# Side-chain edits in a nanobody directed at ribonuclease VapC

The target is ribonuclease VapC from Enterobacterales.

Target sequence: MYMFDTNTVSHLFRQHPQVLNVMEKLPPSAVCISSVTEAELLYGVAKRRNKALQSMVEAFLAAVTVYAWDSEAARCYGEMRATMERKGKIMGAIDQLIAAHAQSRGATLVTNDRAFAMVPGLAVEDWTR

Starting nanobody, numbered sequentially along the chain: QVQLQESGGGLVQAGGSLRLSCAASGRTSNIWNMGWFRKAPGKEREFVAAITRRKGNTYYADSVKGRFAFSRDNAKNTVYLQMNSLKPEDTAVYYCVASHFLITEEFVGSKKLYWGQGTQVTVSS

Computed backbone of the complex, before any changes:
């Protein structure tokens, strides 16, 4: 199971060749997003008021599994945030919610943001490389 | 590889209906969406409609919303486009498409789309 962050979805929309090459090997059941990422995509649509973006977001949300950010994600988040703060590691709030969600589901987070490497035990892949 | 076989095109009077079918075969497990594009003489290919394979969600071009309805039969790996209230401007060759990702107007030129051979739809006045 692969969970995409917002940046990876943006690369898909731009038809990044390496991201597309990985995608074409996978069934749609292998890909998910957090409802946090869904919220970011919908914010982008509302902010930009662009029909092309709206169409792509609509089609993407129709095709992939969206998991609600739930109590298991919250438990992982509390432990993750506390551990990272004790180590002096700072992560943006949205990114930390997504990292906790991926970990709570045993998913590999797909992102090109190197900040996620600071999360202990999180499986991370970068499909842009 | 994925192979696509269309059927159901033909000649119909304005206001009439047709039902297009597209059967998919080959490696279909990695197909995310199936859909339809159309090409009228002297025009570029345009997006008509798509259906997501996993969820069965449909989305349509504005020009066909409310008139066309997309459905599927997963047991037969077949999708259907019911076309109602047809207009002369719907006259085109209709191509079934399959994709490992999205089917939208933005992806019409992608080499990652599989295309059927097309079926002619002609709507007379």
């Amino acid at each position: 199971m692969y969970m995409f962050d917002t940046n990876t979805v943006s690369h898909l929309f731009r038809q990044h060749p390496q991201v597309l090459n990985v995608m074409e090997k996978l069934p749609p059941s292998a890909v998910c997003i957090s409802s946090v990422t869904e919220a970011e995509l919908l914010y982008g649509v509302a902010k930009r008021r662009n029909k092309a973006l709206q169409s792509m977001v609509e089609a993407f949300l129709a095709a992939v599994t969206v998991y609600a950010w739930d109590s298991e994600a919250a438990r992982c988040y509390g432990e993750m945030r506390a551990t990272m703060e004790r180590k002096g590691k700072i992560m943006g709030a949205i990114d930390q919610l997504i990292a906790a969600h991926a970990q709570s589901r045993g998913a590999t987070l797909v992102t090109n943001d190197r900040a996620f490497a600071m999360v202990p035990g999180l499986a991370v892949e970068d499909w842009t490389r | 590889q994925v192979q696509l076989q269309e059927s159901g095109g033909g000649l119909v009077q304005a206001g009439g209906s047709l039902r297009l079918s597209c059967a998919a075969s080959g490696r279909t497990s990695n197909i995310w969406n199936m859909g339809w594009f159309r090409k009228a003489p002297g025009k570029e290919r345009e997006f008509v409609a798509a259906i997501t394979r996993r969820k069965g969600n449909t989305y349509y071009a504005d020009s066909v919303k409310g008139r066309f309805a997309f459905s599927r039969d997963n047991a037969k790996n077949t999708v259907y486009l019911q076309m109602n209230s047809l207009k002369p401007e719907d006259t085109a060759v209709y191509y079934c498409v399959a994709s490992h990702f999205l089917i939208t107007e933005e992806f019409v030129g992608s080499k990652k789309l599989y295309w059927g051979q097309g079926t002619q739809v002609t709507v007379s006045s």

All structures and effects described here come from computation, and none has been measured by experiment.

## F to Y at position 107

Changing F to Y at position 107, in the binder's CDR3, makes no appreciable difference by the score. F107 rests against the target's Q15. Y107 keeps that contact, reaches the target's F13 and forms a hydrogen bond to the backbone of L12, while the binder's L102 loses touch with the target's M56. The gains and the loss may offset each other. The starting design remains the baseline, the best design so far.

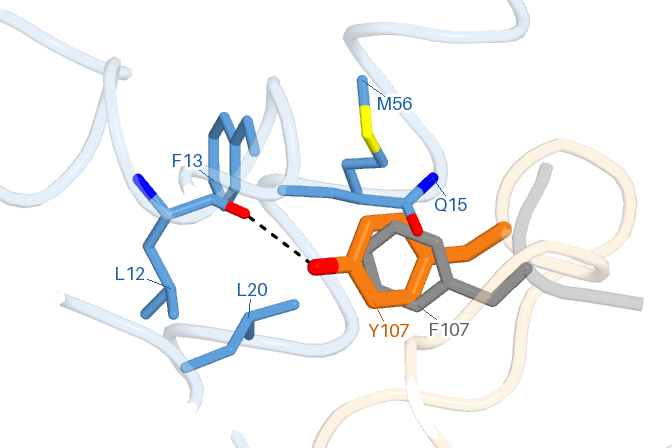
F to Y at position 107 near the target's L12, F13 and Q15, with the old side chain in gray, the new one in orange and target residues in blue. Throughout, dashed lines are the polar contacts of just the one model drawn; the text counts only contacts that most of the models share.

## F to N at position 107

The variant with F to N at position 107 is less likely to bind, by the model. It yields no reliable bound structure, so its contacts cannot be read. Asparagine is small and polar, and probably cannot replace the broad surface that either phenylalanine or tyrosine lays against the target's Q15. F107 stays.

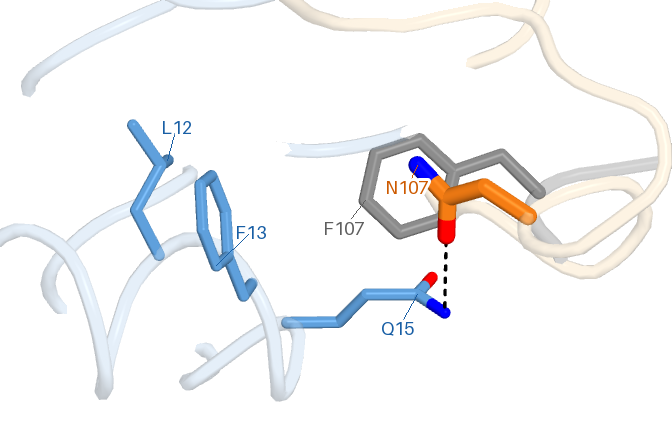
F to N at position 107, with the target's L12, F13 and Q15.

## L to I at position 102

The edit L to I at position 102, also in CDR3, is computed to be strongly favorable. Both residues lie against the same hydrophobic patch, formed by the target's helical residues F13, M56, A59 and F60. The differences appear elsewhere. The binder's N30 gains a hydrogen bond to the backbone of the target's K25, its S110 gains one to Q15, and its K112 meets L20, while its W32 gives up a hydrogen bond to the backbone of L26.

Isoleucine branches closer to the main chain than leucine does, which may settle the loop in a better register against the target. This variant becomes the baseline.

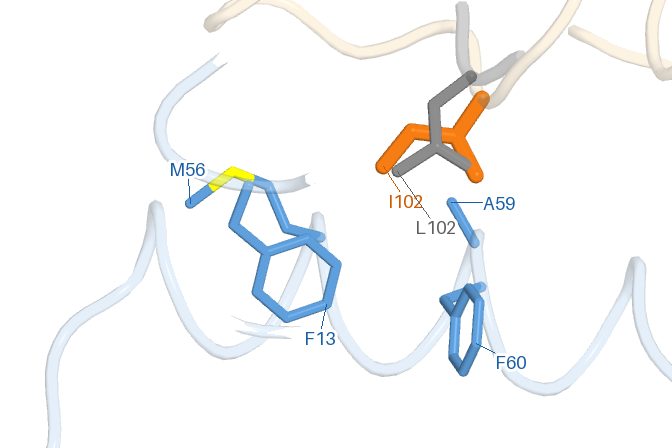
L to I at position 102, with the target's F13, M56, A59 and F60.

## W to Y at position 32

Replacing W with Y at position 32, in CDR1, is expected to hurt considerably. In the baseline, W32 spreads across the target's M23, P28, V31, F60, A63 and V64, and with tyrosine the model cannot place the binder with confidence. A single ring bearing a hydroxyl probably covers this wide nonpolar surface less well than the fused rings of tryptophan. W32 is retained.

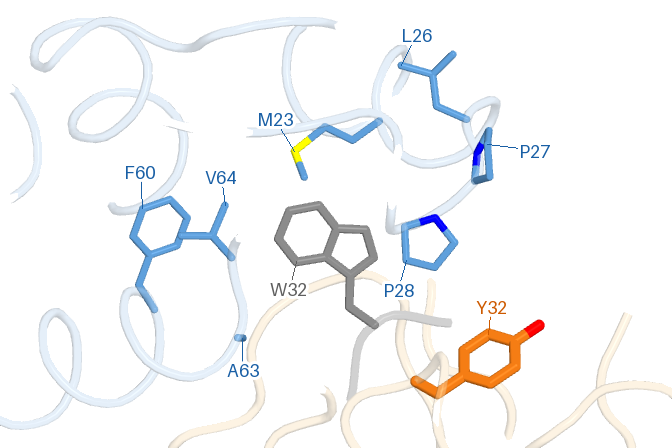
W to Y at position 32, with target residues including M23, P28, F60, A63 and V64.

## I to V at position 31

With I to V at position 31 in CDR1, the design is far inferior by the score. I31 only grazes the target's P28, yet removing one methyl group leaves the complex without a dependable structure. The contacts do not explain so large an effect, although I31 may support the loop that presents its neighbor W32. The baseline is unchanged.

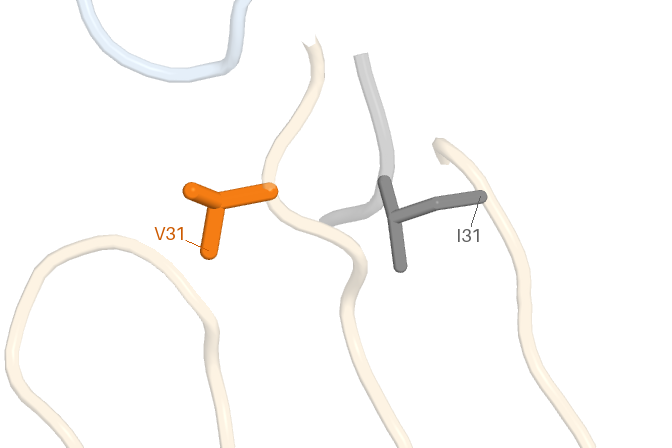
I to V at position 31, with the variant laid onto the baseline's pose and no target residue near enough to draw.

## T to V at position 104

The CDR3 edit T to V at position 104 makes the design more likely to bind, by the model. T104 sits at the fringe of the target's S55, M56 and A59, whereas V104 packs against M56. Valine has nearly the shape of threonine but carries a methyl in place of the hydroxyl, which plausibly suits the nonpolar methionine. The gain comes even though the binder's N30 loses its hydrogen bond to the target's K25 and its F101 loses contact with M23. V104 joins I102 in the baseline.

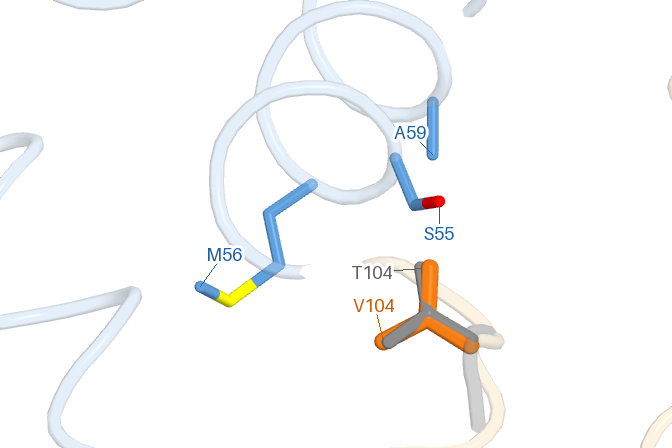
T to V at position 104, with the target's S55, M56 and A59.

## I to G at position 102

Changing I to G at position 102 is computed to be highly unfavorable. Glycine has no side chain to offer the target's F13, M56, A59 and F60, and no credible bound arrangement emerges. The edit probably leaves the hydrophobic patch uncovered and loosens CDR3 as well. I102 is kept.

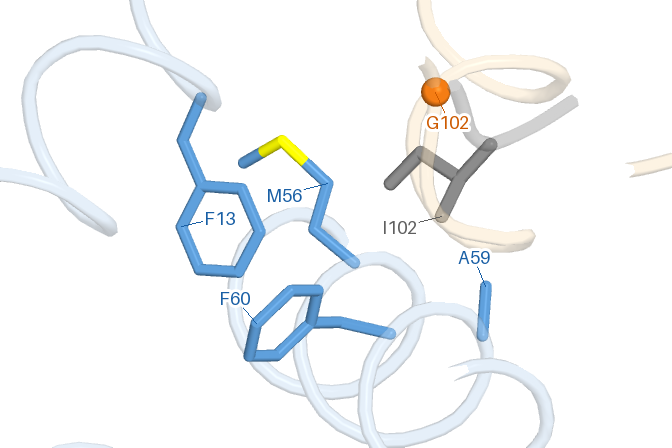
I to G at position 102, laid onto the baseline's pose, with the target's F13, M56, A59 and F60.

## F to I at position 101

The edit F to I at position 101, in CDR3, is expected to hurt. F101 nestles among the target's L12, F13, L20 and F60. I101 keeps L12 and L20 and picks up M23, but reaches neither phenylalanine. The binder's F107 also parts from the target's M56, and its S110 loses the hydrogen bond to Q15. Hydrophobicity alone seems insufficient here, and a ring that can meet the target's own rings appears to fit better. The baseline keeps F101.

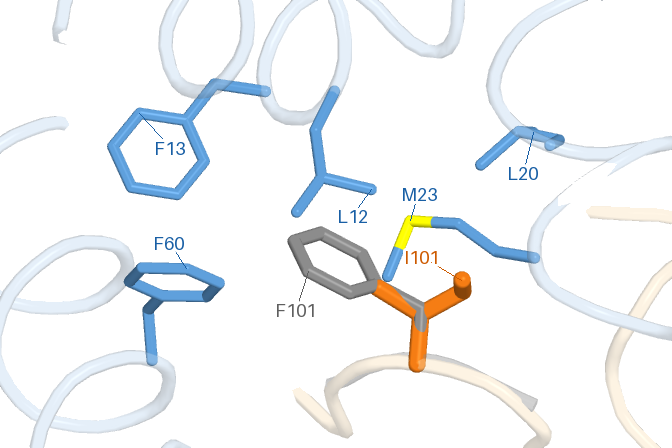
F to I at position 101, with the target's L12, F13, L20, M23 and F60.

## R to D at position 54

By the model, R to D at position 54 in CDR2 leaves the design much less likely to bind. R54 lies against the target's S29 and forms a hydrogen bond to T65, while the aspartate variant has no trustworthy placement. Aspartate lacks the long aliphatic stem of arginine and holds its charge close to the backbone, which may be costly beside this uncharged part of the target. The edit is not adopted.

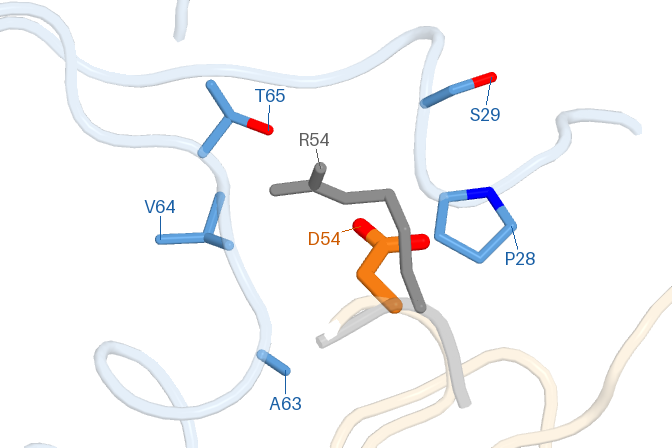
R to D at position 54, laid onto the baseline's pose, with target residues including P28, S29 and T65.

## N to R at position 30

The variant with N to R at position 30, in CDR1, is inferior by the score. N30 forms a hydrogen bond to the backbone of the target's E24 and touches L26. R30 bonds to the backbone of K25 instead and lies along K25 and L26, and the binder's F101 regains the target's M23. The contacts alone do not account for the decline, though a long, flexible cation beside a lysine may be a poorer fit than a compact amide. N30 stays.

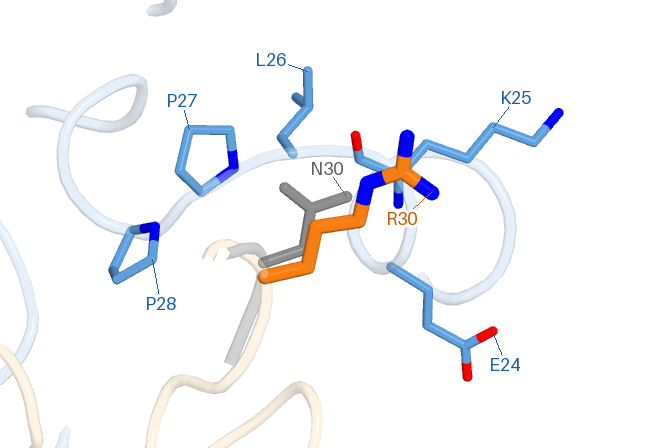
N to R at position 30, with target residues including E24, K25 and L26.

## I to T at position 31

Substituting I with T at position 31 is computed to be very unfavorable. As with valine, the binder's position on the target becomes uncertain, and the faint contact of I31 with the target's P28 offers little explanation. Both replacements keep the branched shape but are smaller, which suggests that the full bulk of isoleucine matters within the nanobody itself. I31 remains.

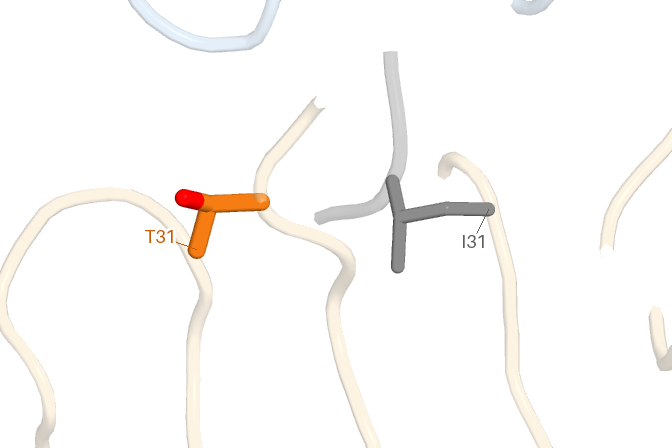
I to T at position 31, laid onto the baseline's pose, with no target residue close enough to show.

## K to G at position 55

The CDR2 edit K to G at position 55 is expected to hurt badly. K55 forms hydrogen bonds to the backbone of the target's L61 and V64 and packs against A62 and A63, at the end of a helix. With glycine, the model finds no convincing complex. Helix ends expose carbonyl groups that suit a lysine's amino group, and losing this cap together with the packing is a likely cause. K55 is retained.

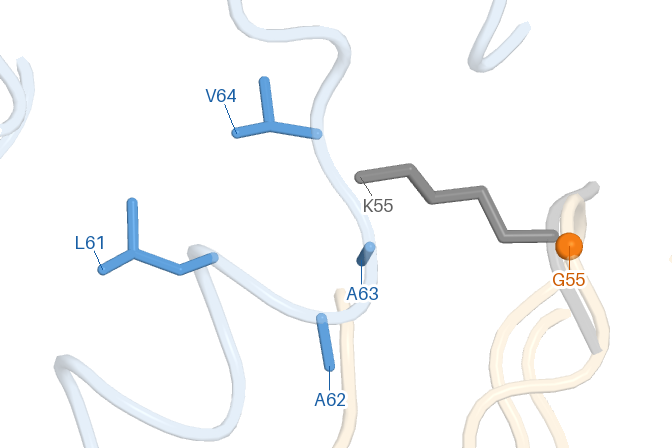
K to G at position 55, laid onto the baseline's pose, with the target's L61, A62, A63 and V64.

## F to W at position 107

With F to W at position 107, the design is much less likely to bind, by the model. In the current baseline, F107 touches the target's F13, Q15 and M56, but W107 keeps only Q15. The binder's N30 gains packing against the target's E24, yet its W32 loses F60, its K55 loses A63, and its N57 loses a hydrogen bond to the backbone of A62. The larger ring system seems to fit poorly and shift the whole binder. Taken with the tyrosine and asparagine variants, this points to a preference for a single aromatic ring, and F107 stays.

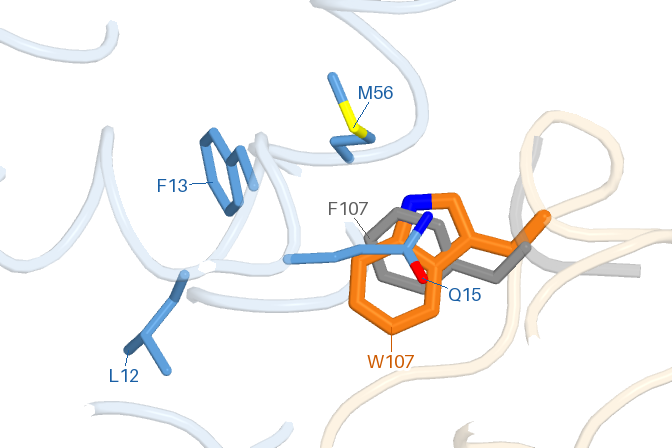
F to W at position 107, with the target's L12, F13, Q15 and M56.

## S to P at position 110

Changing S to P at position 110, in CDR3, gives a markedly inferior design by the score. S110 forms a hydrogen bond to the target's Q15, whereas P110 makes no consistent contact. The binder's F101 trades the target's L20 for M23, its V104 slips from M56 to S55, and its K55 loses A63. Proline removes the hydroxyl and restricts the backbone, so both the missing bond and a reshaped loop may contribute. The baseline keeps S110.

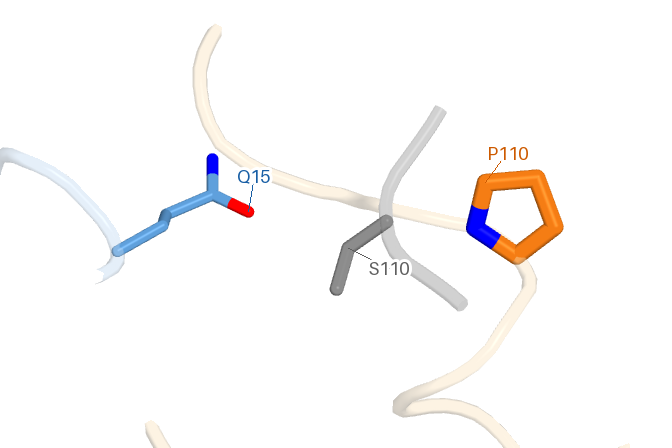
S to P at position 110, with the target's Q15.

## I to F at position 102

The edit I to F at position 102 is computed to be strongly unfavorable. F102 keeps the contacts with the target's F13, M56, A59 and F60 and adds L12. The binder's Y59 also gains the target's A62, and its framework residue D62 forms a salt bridge with the target's K51. However, the binder's W32 loses F60, and its K55 loses both A63 and the hydrogen bond to L61.

The bulkier ring may prop the binder away from these anchors. Among the residues tried here, isoleucine appears to match the available space best, and it is kept.

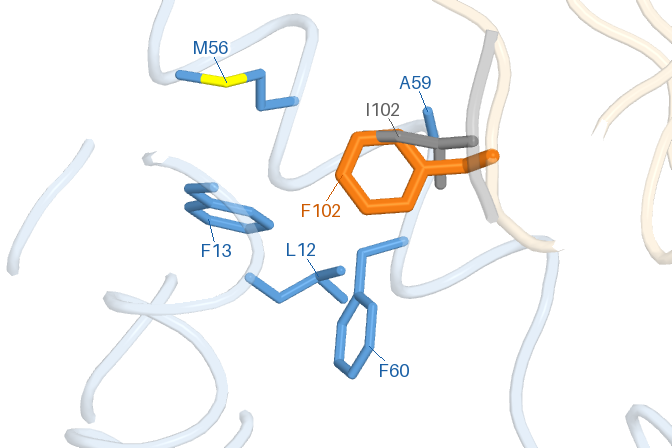
I to F at position 102, with the target's L12, F13, M56, A59 and F60.

## R to L at position 54

Replacing R with L at position 54 is expected to help. L54 gives up the arginine's hydrogen bond to the target's T65, but keeps S29 and adds packing against P28. The binder's F101 also recovers contact with the target's M23. Together with the aspartate variant, this suggests that the site rewards nonpolar surface and does not need a positive charge. L54 is carried into the baseline.

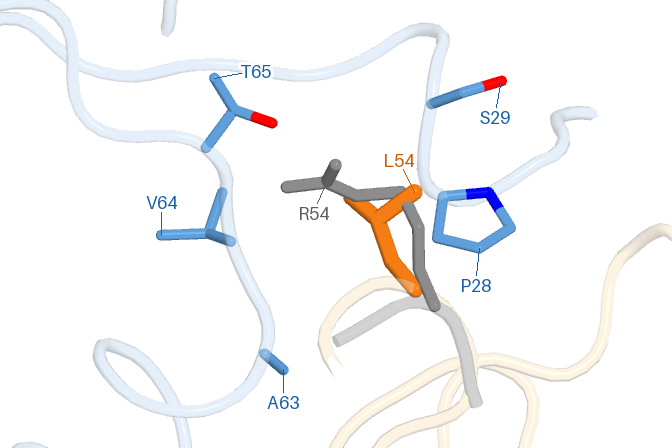
R to L at position 54, with target residues including P28, S29 and T65.

## The resulting design

The best design overall combines L to I at position 102, T to V at position 104 and R to L at position 54. It is far superior to the starting nanobody by the score, and its interface is predicted with confidence.

Final sequence: QVQLQESGGGLVQAGGSLRLSCAASGRTSNIWNMGWFRKAPGKEREFVAAITRLKGNTYYADSVKGRFAFSRDNAKNTVYLQMNSLKPEDTAVYYCVASHFIIVEEFVGSKKLYWGQGTQVTVSS

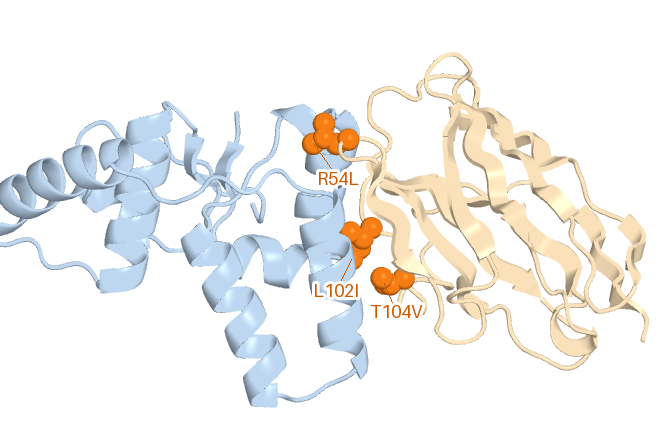
The whole final complex, with the target in pale blue, the binder in pale orange and the side chains that differ from the start as orange spheres.

## What VapC wants from a binder

The predictions favor closely fitted nonpolar side chains over the target's helical surface. In CDR3, that means an aromatic ring at 101 against the target's L12, F13, L20, M23 and F60, isoleucine at 102 against F13, M56, A59 and F60, valine at 104 against M56, and a single aromatic ring at 107 beside Q15. Tryptophan at 32 covers the target's surface around M23, P28 and V64, and leucine at 54 meets P28 and S29.

The favored polar residues have specific partners. The binder's K55 and N30 bond to the target's backbone, and its S110 bonds to Q15. Its T52 and N57 also bond to the backbone of the target's A62, and its K112 pairs with E24, though these positions are untested.

The predictions argue against oversized rings at 102 and 107, glycine at 55 or 102, aspartate at 54, arginine at 30 and proline at 110. They also disfavor smaller side chains at 32, 101 and 107, and even at 31, which hardly meets the target.